The target is the lipid A palmitoyltransferase PagP from Betaproteobacteria.

Target sequence: MRILSTTGRLLLAGSLALPLGSARADAPEAPAPGFFNRVQQRVESTWRDGQTELYVPLHTRHMRWAYTREQIDGYNETPLGLGLGRGRYDANGDWHGLYVMGFQDSHFKPEYMFGYGYKTYWPVSGALKAGLGYTAFLTTRSDIAHYTPIPGILPIASLEYERFSLDATYVPGGKGNGNILFIWSKVRF

Starting binder sequence: QNPFSEEGFKNLSILAHVIFILLVAKEFGISKETVEEEVEKLMKKYKPSEETRKKIEEMLKEFQ

In silico complex, binder last:
């Protein structure tokens, strides 16, 4: 039995409501695997062939135009947390990551995430490169639906120097919710 | 220590942040004095357990 295949299926079930192909492998495109099989292959190769990565949250910036000063004074903007994952660079130099992460949310309560990420890069100077991408994930919160997993997708902006990466995402929202810039670091081993 | 309890997760996260500080400092040649200052700020803010504080102090002692 392939344990990674079983884990890959669980990840796919939680990554978003992606359309499933036919019950068979796509016959007219027999040399090319279907969408579900390609996602499974990417997850399996990331786990198998990737390098271990440590994730360290650094800052949560609540946009000052969306929140009152009193709200921000009560919120956690230096989240405590950590994550672990596997990351792989493909033939184009794009990063693929598979991760679990836990961190304190804005109210100092634990939030847990499990997800897959992708970034593409362009050079900036020397070993420094800039990247853009996204992550698709499941997240849980203690104060909503008793840890019921909630799917999400968020953009990633990245600056990477050798094994170190400084990454950010933006969580859109309205007045008094969302509109958060979340910043983390990542170290590849 | 249970890493899924709020206290256990807090202490594990503090250790991860210290490890990150040490890795950055080693890579970029940051002085031991600066590292100790940053770690002390982190410990004052998040107040690790006594066990975790001792582990952090051991890691700092070994840092070159």
């Amino acid at each position: 039995m392939r344990i990674l295949s079983t884990t890959g299926r669980l990840l796919l079930a939680g990554s978003l409501a992606l359309p499933l192909g036919s019950a068979r492998a796509d016959a007219p495109e027999a040399p090319a695997p279907g969408f579900f099989n390609r996602v499974q292959q990417r997850v399996e190769s990331t786990w198998r062939d990737g390098q271990t990565e440590l994730y360290v949250p650094l800052h949560t910036r609540h946009m000052r135009w969306a929140y009152t000063r009193e709200q921000i004074d009560g919120y956690n903007e230096t989240p405590l947390g950590l994550g672990l994952g596997r990351g792989r660079y493909d033939a184009n130099g794009d990063w693929h990551g598979l991760y679990v992460m836990g961190f304190q949310d804005s109210h100092f309560k634990p939030e847990y995430m499990f997800g897959y990420g992708y970034k593409t890069y362009w050079p900036v100077s020397g070993a420094l490169k800039a990247g853009l991408g996204y992550t698709a994930f499941l997240t849980t919160r203690s104060d909503i639906a008793h840890y019921t997993p909630i799917p999400g997708i968020l953009p990633i902006a990245s600056l990477e120097y050798e094994r170190f990466s400084l990454d950010a995402t933006y969580v859109p929202g309205g007045k008094g919710n969302g509109n958060i810039l979340f910043i983390w670091s990542k170290v590849r081993f | 220590q249970n890493p899924f309890s709020e206290e256990g997760f807090k202490n594990l996260s503090i250790l991860a942040h210290v490890i990150f500080i040490l890795l950055v400092a080693k890579e970029f040649g940051i002085s031991k004095e600066t590292v100790e200052e940053e770690v002390e700020k982190l410990m004052k803010k998040y107040k690790p357990s006594e066990e975790t504080r001792k582990k952090i102090e051991e890691m700092l002692k070994e840092f070159q």

All structures and binding effects described here are predicted by computation, not measured in a laboratory.

## Design 1: A25G

Problem: A25, in the binder's first helix, makes no lasting contact with the target. What does A25G do to the starting design?

Solution: The design outperforms in silico and becomes the baseline. G25 makes no lasting contact either, and binder H17 stops packing against target G81. The contacts do not explain the gain.

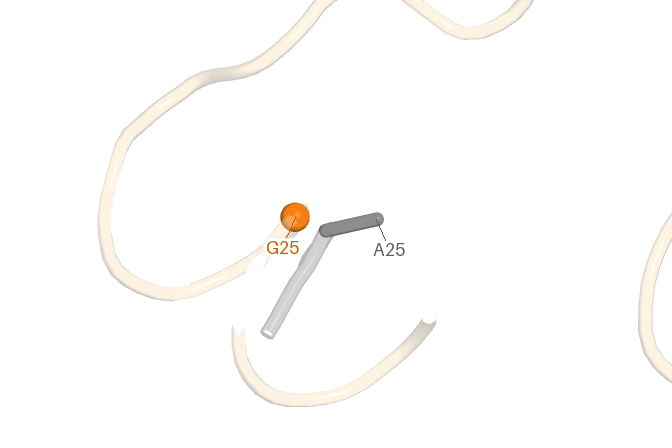
A25G, with no target residue near enough to draw; close-ups show old side chains in gray, new ones in orange and target residues in blue. Here and below, any dashes link polar atoms that lie close in one sampled model; the text follows the consensus of the predictions, so the two can differ.

## Design 2: H17R+F20L+V24W

Problem: In the first helix, H17 touches target V56 and L80 and hydrogen-bonds to the G81 backbone. F20 lies against target V56, S185 and V187, and V24 against F164. How does H17R+F20L+V24W fare?

Solution: The combination is predicted to be neutral, so the baseline stays. R17 still touches V56 but now bonds to the target backbone at P57, L58 and P79. L20 loses V187, and W24 finds no partner beyond F164. Gains and losses may cancel.

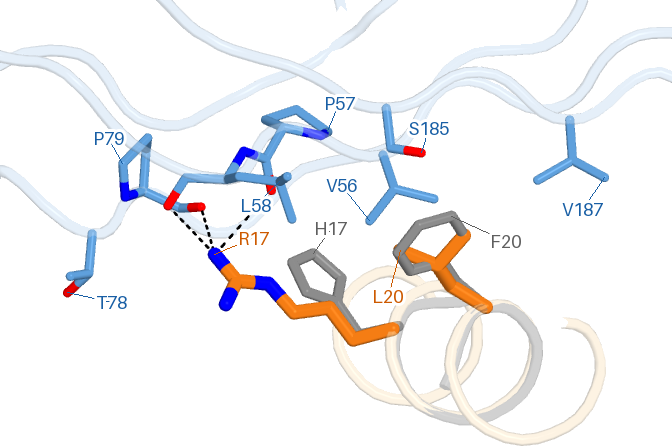
H17R and F20L, with target V56, P57, L58, P79, S185 and V187.

## Design 3: H17E+Y46V

Problem: H17 bonds to the target's G81 backbone, while Y46, in the second helix, bonds to the T78 backbone. Both touch target L80. What follows from H17E+Y46V?

Solution: This design is expected to be a much weaker binder and is dropped. No reliable binding arrangement emerges. Glutamate cannot donate a hydrogen bond to a backbone carbonyl, and valine offers less surface than tyrosine, so either edit could be responsible.

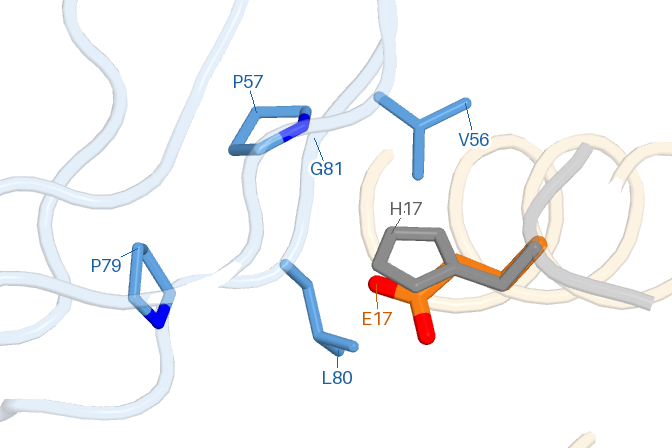
H17E, with target V56, P57, P79, L80 and G81.

## Design 4: E27V+F28Y

Problem: Late in the first helix, E27 touches target F164 and sits near the like-charged E162, while F28 rests on target Y161. What is the effect of E27V+F28Y?

Solution: The pair is predicted to destabilize the complex greatly and is not kept. The binder's placement becomes uncertain. Removing the charge repulsion ought to help, so valine may fit poorly, or the tyrosine hydroxyl may be unwelcome among the target's aromatic rings.

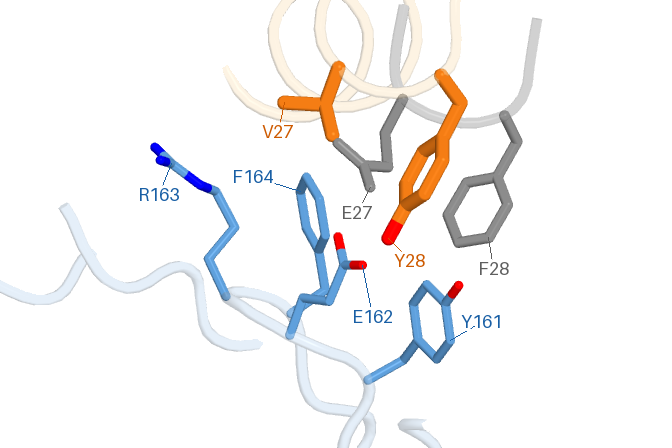
E27V and F28Y, with target Y161, E162, R163 and F164.

## Design 5: S13D+Y46H

Problem: S13, in the first helix, nestles against target L80 and G81. Y46 also touches L80 and bonds to the T78 backbone. What happens with S13D+Y46H?

Solution: The design underperforms badly in silico, leaving the baseline unchanged. No dependable model of the complex results. Both edits increase polarity around the greasy L80, a plausible cost, though their shares cannot be separated.

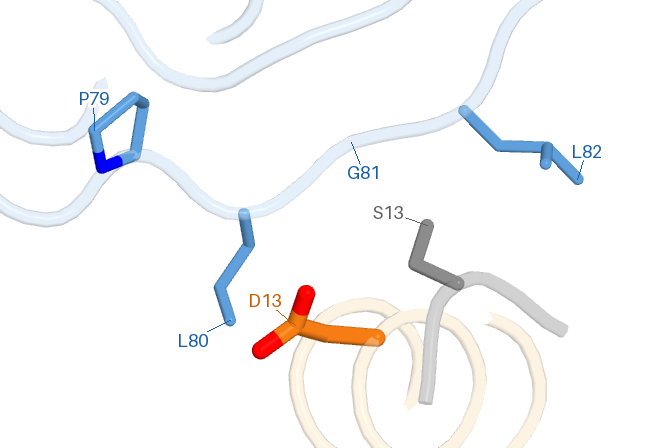
S13D, with target P79, L80, G81 and L82.

## Design 6: S13N

Problem: S13 lies against target L80 and G81. How does the single edit S13N compare with the baseline?

Solution: It is predicted to be strongly deleterious and is discarded. This edit alone leaves the binder without a well-defined position. Glycine has no side chain, so the helix can approach G81 closely, and anything larger than serine probably crowds that fit.

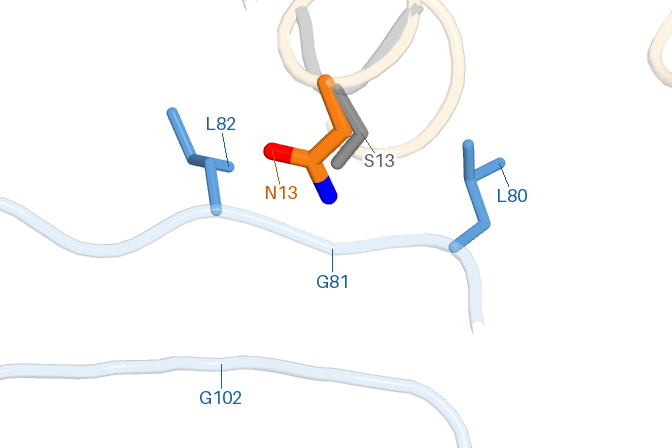
S13N laid onto the baseline's pose, with target L80, G81, L82 and G102.

## Design 7: S13M+A16E+H17N

Problem: S13 touches target L80 and G81, and A16, a helical turn along, touches L54 and L82. H17 meets target V56, L80 and the G81 backbone. What does S13M+A16E+H17N do?

Solution: A much weaker binder is expected, and the baseline stands. The model finds no convincing way to seat it. Methionine may crowd G81, glutamate brings charge toward leucines, and asparagine may be too short to replace histidine.

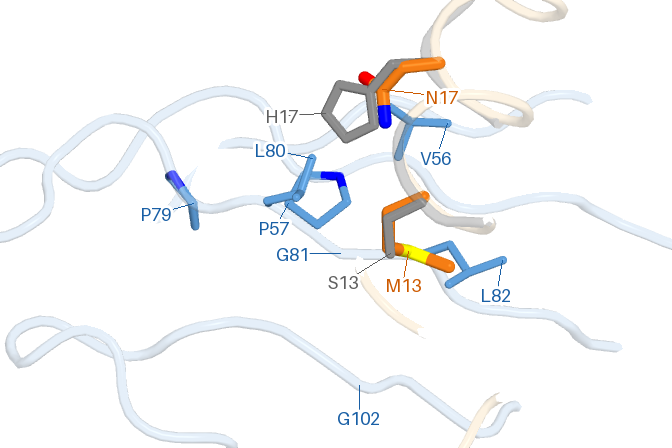
H17N and S13M laid onto the baseline's pose, with target V56, P57, L80, G81 and L82.

## Design 8: F20H+E27H

Problem: F20 covers target V56, S185 and V187. E27 touches target F164, close to the negative E162. What comes of F20H+E27H?

Solution: These edits are predicted to stabilize the complex, and both join A25G in the new baseline. H20 gives up V187 but keeps V56 and gains a hydrogen bond to S185. H27 stays against F164 and bonds to E162, while binder F28 also reaches F164. Replacing repulsion with a hydrogen bond likely helps, as may pairing the serine hydroxyl, but neither edit is tested alone.

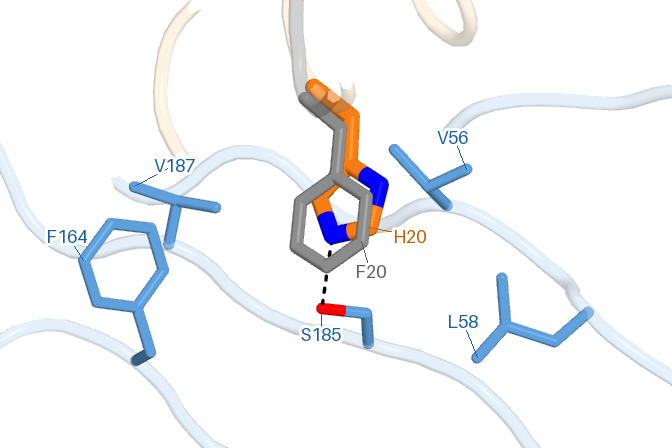
F20H, with target V56, L58, F164, S185 and V187.

## Design 9: E6D+L23D+F28Y

Problem: In the first helix, E6 only grazes target F108, L23 lies on F164 and F189, and F28 meets Y161 and F164. How does E6D+L23D+F28Y perform?

Solution: It underperforms by a wide margin in silico and is set aside. D6 has no lasting contact, and Y28 keeps the same aromatic partners. D23 forms a salt bridge with target R163 but loses F189, and binder H17 loses target L80. The salt bridge may not repay the lost packing. F28Y, shared with design 4, is also a suspect.

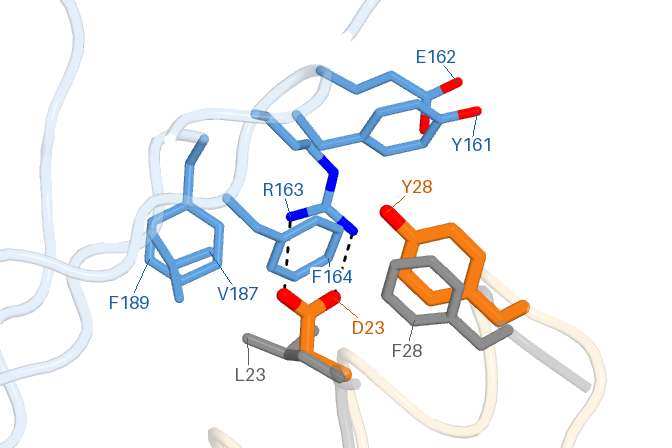
L23D and F28Y, with target Y161, R163, F164 and F189.

## Design 10: F9H+H20L+V24F

Problem: F9, early in the first helix, covers target G81, L82, G102 and F103. H20 touches target V56 and bonds to S185, and V24 touches F164. What does F9H+H20L+V24F bring?

Solution: The combination is predicted to be highly deleterious and is not adopted. H9 bonds to the G102 backbone but loses G81 and L82. L20 trades S185 for F164, which F24 also touches. Binder H17 loses target L80 and its G81 bond. Leucine at 20 and a large ring at 24 appear in neutral design 2, so suspicion leans toward the smaller, more polar H9.

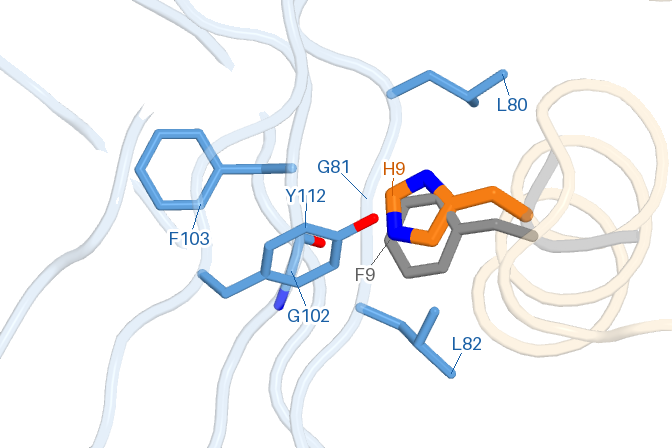
F9H, with target G81, L82, G102 and F103.

## Design 11: L12Y+S13Q+Y46V

Problem: L12, in the first helix, touches target L82, and S13 touches L80 and G81. Y46 meets target L80 and bonds to the T78 backbone. What is the result of L12Y+S13Q+Y46V?

Solution: The complex is predicted to be greatly destabilized, so the baseline holds. Y12 hardly reaches L82. Q13 keeps its neighbors and adds a bond to the G102 backbone, while V46 retains only L80. Binder F9 loses target F103, and binder K45 loses its bond to T78. The bulkier residues at 12 and 13 may shift the helix.

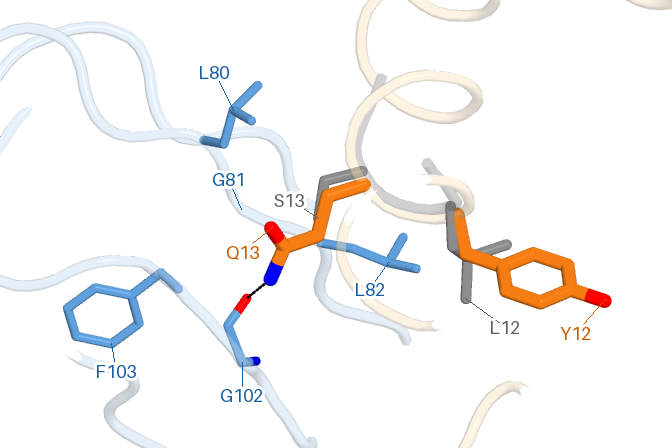
S13Q and L12Y, with target L80, G81, L82, G102 and F103.

## Design 12: S13T+A16I+H17V

Problem: S13 and A16 lie along target L80, G81 and L82. H17 touches target V56, L80 and G81 and bonds to the P57 and G81 backbone. How does S13T+A16I+H17V compare?

Solution: This design is expected to be a far weaker binder and is rejected. Its position on the target is unresolved. All the new side chains branch next to the backbone, which may hinder close packing, and valine cannot make histidine's hydrogen bonds.

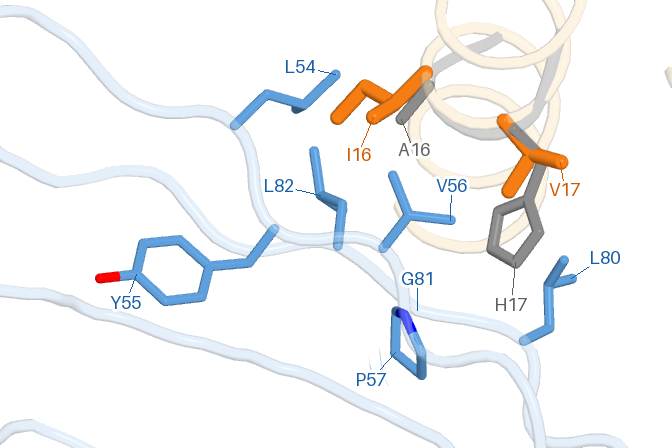
H17V and A16I laid onto the baseline's pose, with target L54, V56, P57, G81 and L82.

## Design 13: L23E

Problem: L23 rests on target F164 and F189. What does L23E change?

Solution: The edit is predicted to be neutral and is not carried forward. E23 keeps F189 and exchanges F164 for V187, while binder I19 gains target L54. Glutamate, longer than the aspartate of design 9, may preserve more packing while keeping its charge exposed.

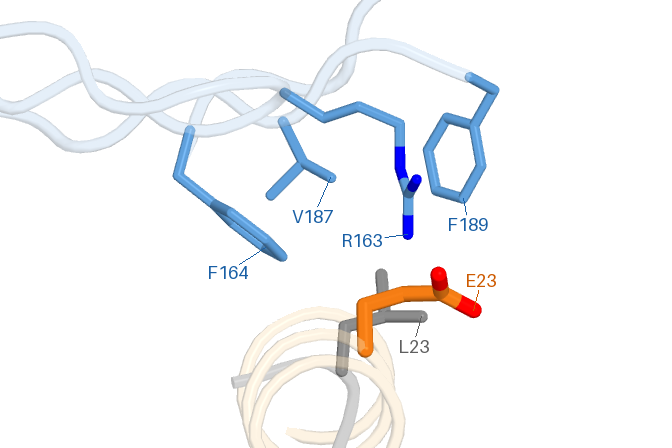
L23E, with target R163, F164, V187 and F189.

## Design 14: H17E+H20Y+K45Q

Problem: H17 touches target V56, L80 and G81 and bonds to the P57 and G81 backbone. H20 bonds to target S185, and K45, in the second helix, to T78. What follows from H17E+H20Y+K45Q?

Solution: The design underperforms heavily in silico, and the baseline remains. Y20 keeps the S185 bond and adds V187, and Q45 still bonds to T78. E17 retains only V56, with no backbone bonds. That loss is the likeliest cause, consistent with design 3.

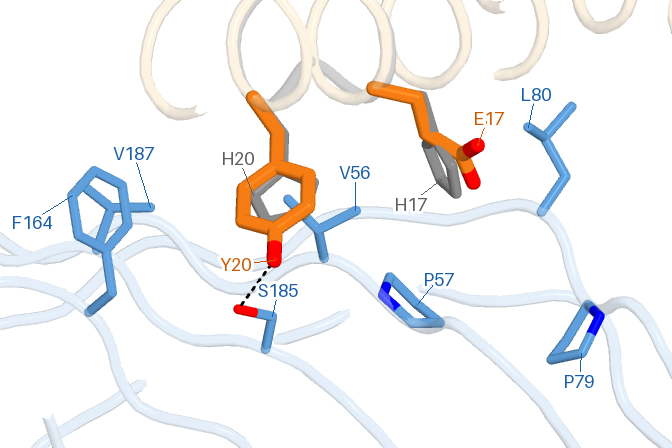
H20Y and H17E, with target V56, P57, L80, S185 and V187.

## Design 15: H17R+Y46F+K61R

Problem: H17 bonds to the target backbone at P57 and G81. Y46 touches target L80 and bonds to the T78 backbone, while K61, in the third helix, has no lasting contact. How does H17R+Y46F+K61R fare?

Solution: It is expected to be a stronger binder and becomes the baseline. R17 bonds to the target backbone at P57, L58 and P79 and leans on L58. F46 keeps L80 without the T78 bond, and R61 stays uninvolved. Binder S13 gains a bond to the G81 backbone, and K45 now touches T78 without bonding. Arginine plausibly suits the backbone carbonyls, but it also appears in neutral design 2, so it cannot take sole credit.

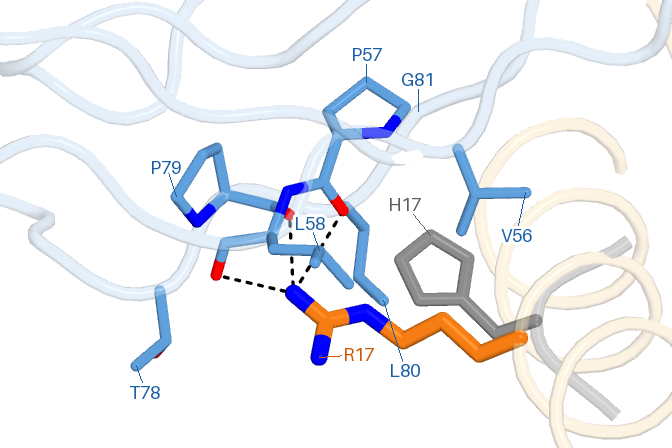
H17R, with target V56, P57, L58, P79, L80 and G81.

## The best design

Design 15 is the best overall, carrying H17R+F20H+A25G+E27H+Y46F+K61R. It far outperforms the starting design in silico, and its interface is modelled with confidence.

Final binder sequence: QNPFSEEGFKNLSILARVIHILLVGKHFGISKETVEEEVEKLMKKFKPSEETRKKIEEMLREFQ

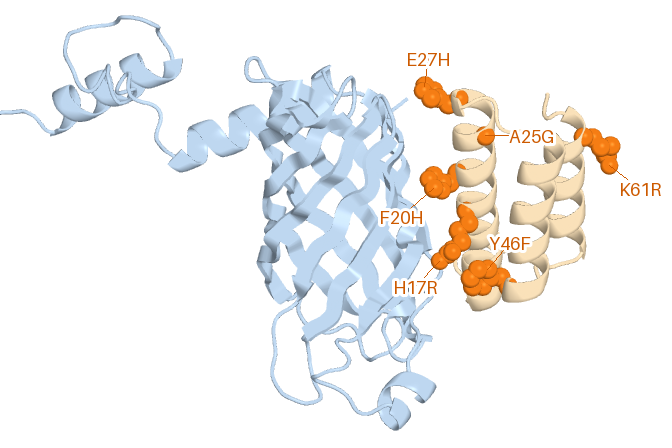
The whole final complex, with the target pale blue, the binder pale orange and the side chains that differ from the start as orange spheres.

## What PagP wants from a binder

The predictions favor a helix lying across the target's strands, supported by a second helix at the T78–L80 loop. Around target L80, G81, L82 and F103, they favor hydrophobic F9, L12 and I14, with small S13 and A16. Position 17 appears to need a hydrogen-bond donor that reaches the target backbone, either arginine or histidine.

Farther along, the predictions favor histidines at 20 and 27, partnering target S185 and E162. Binder L23, V24 and F28 cover the aromatic patch of Y161, F164 and F189, although position 23 tolerates glutamate. At 46, phenylalanine or tyrosine suits target L80, and the hydroxyl seems dispensable.

The clearest thing to avoid is enlarging S13, where asparagine alone is predicted to be very costly. Evidence from combined edits also cautions against glutamate, asparagine or valine at 17, larger residues at 12 and 16, histidine at 9, aspartate at 23, tyrosine at 28, and valine or histidine at 46. In these models, a new hydrogen bond or salt bridge does not rescue a design that loses close packing elsewhere.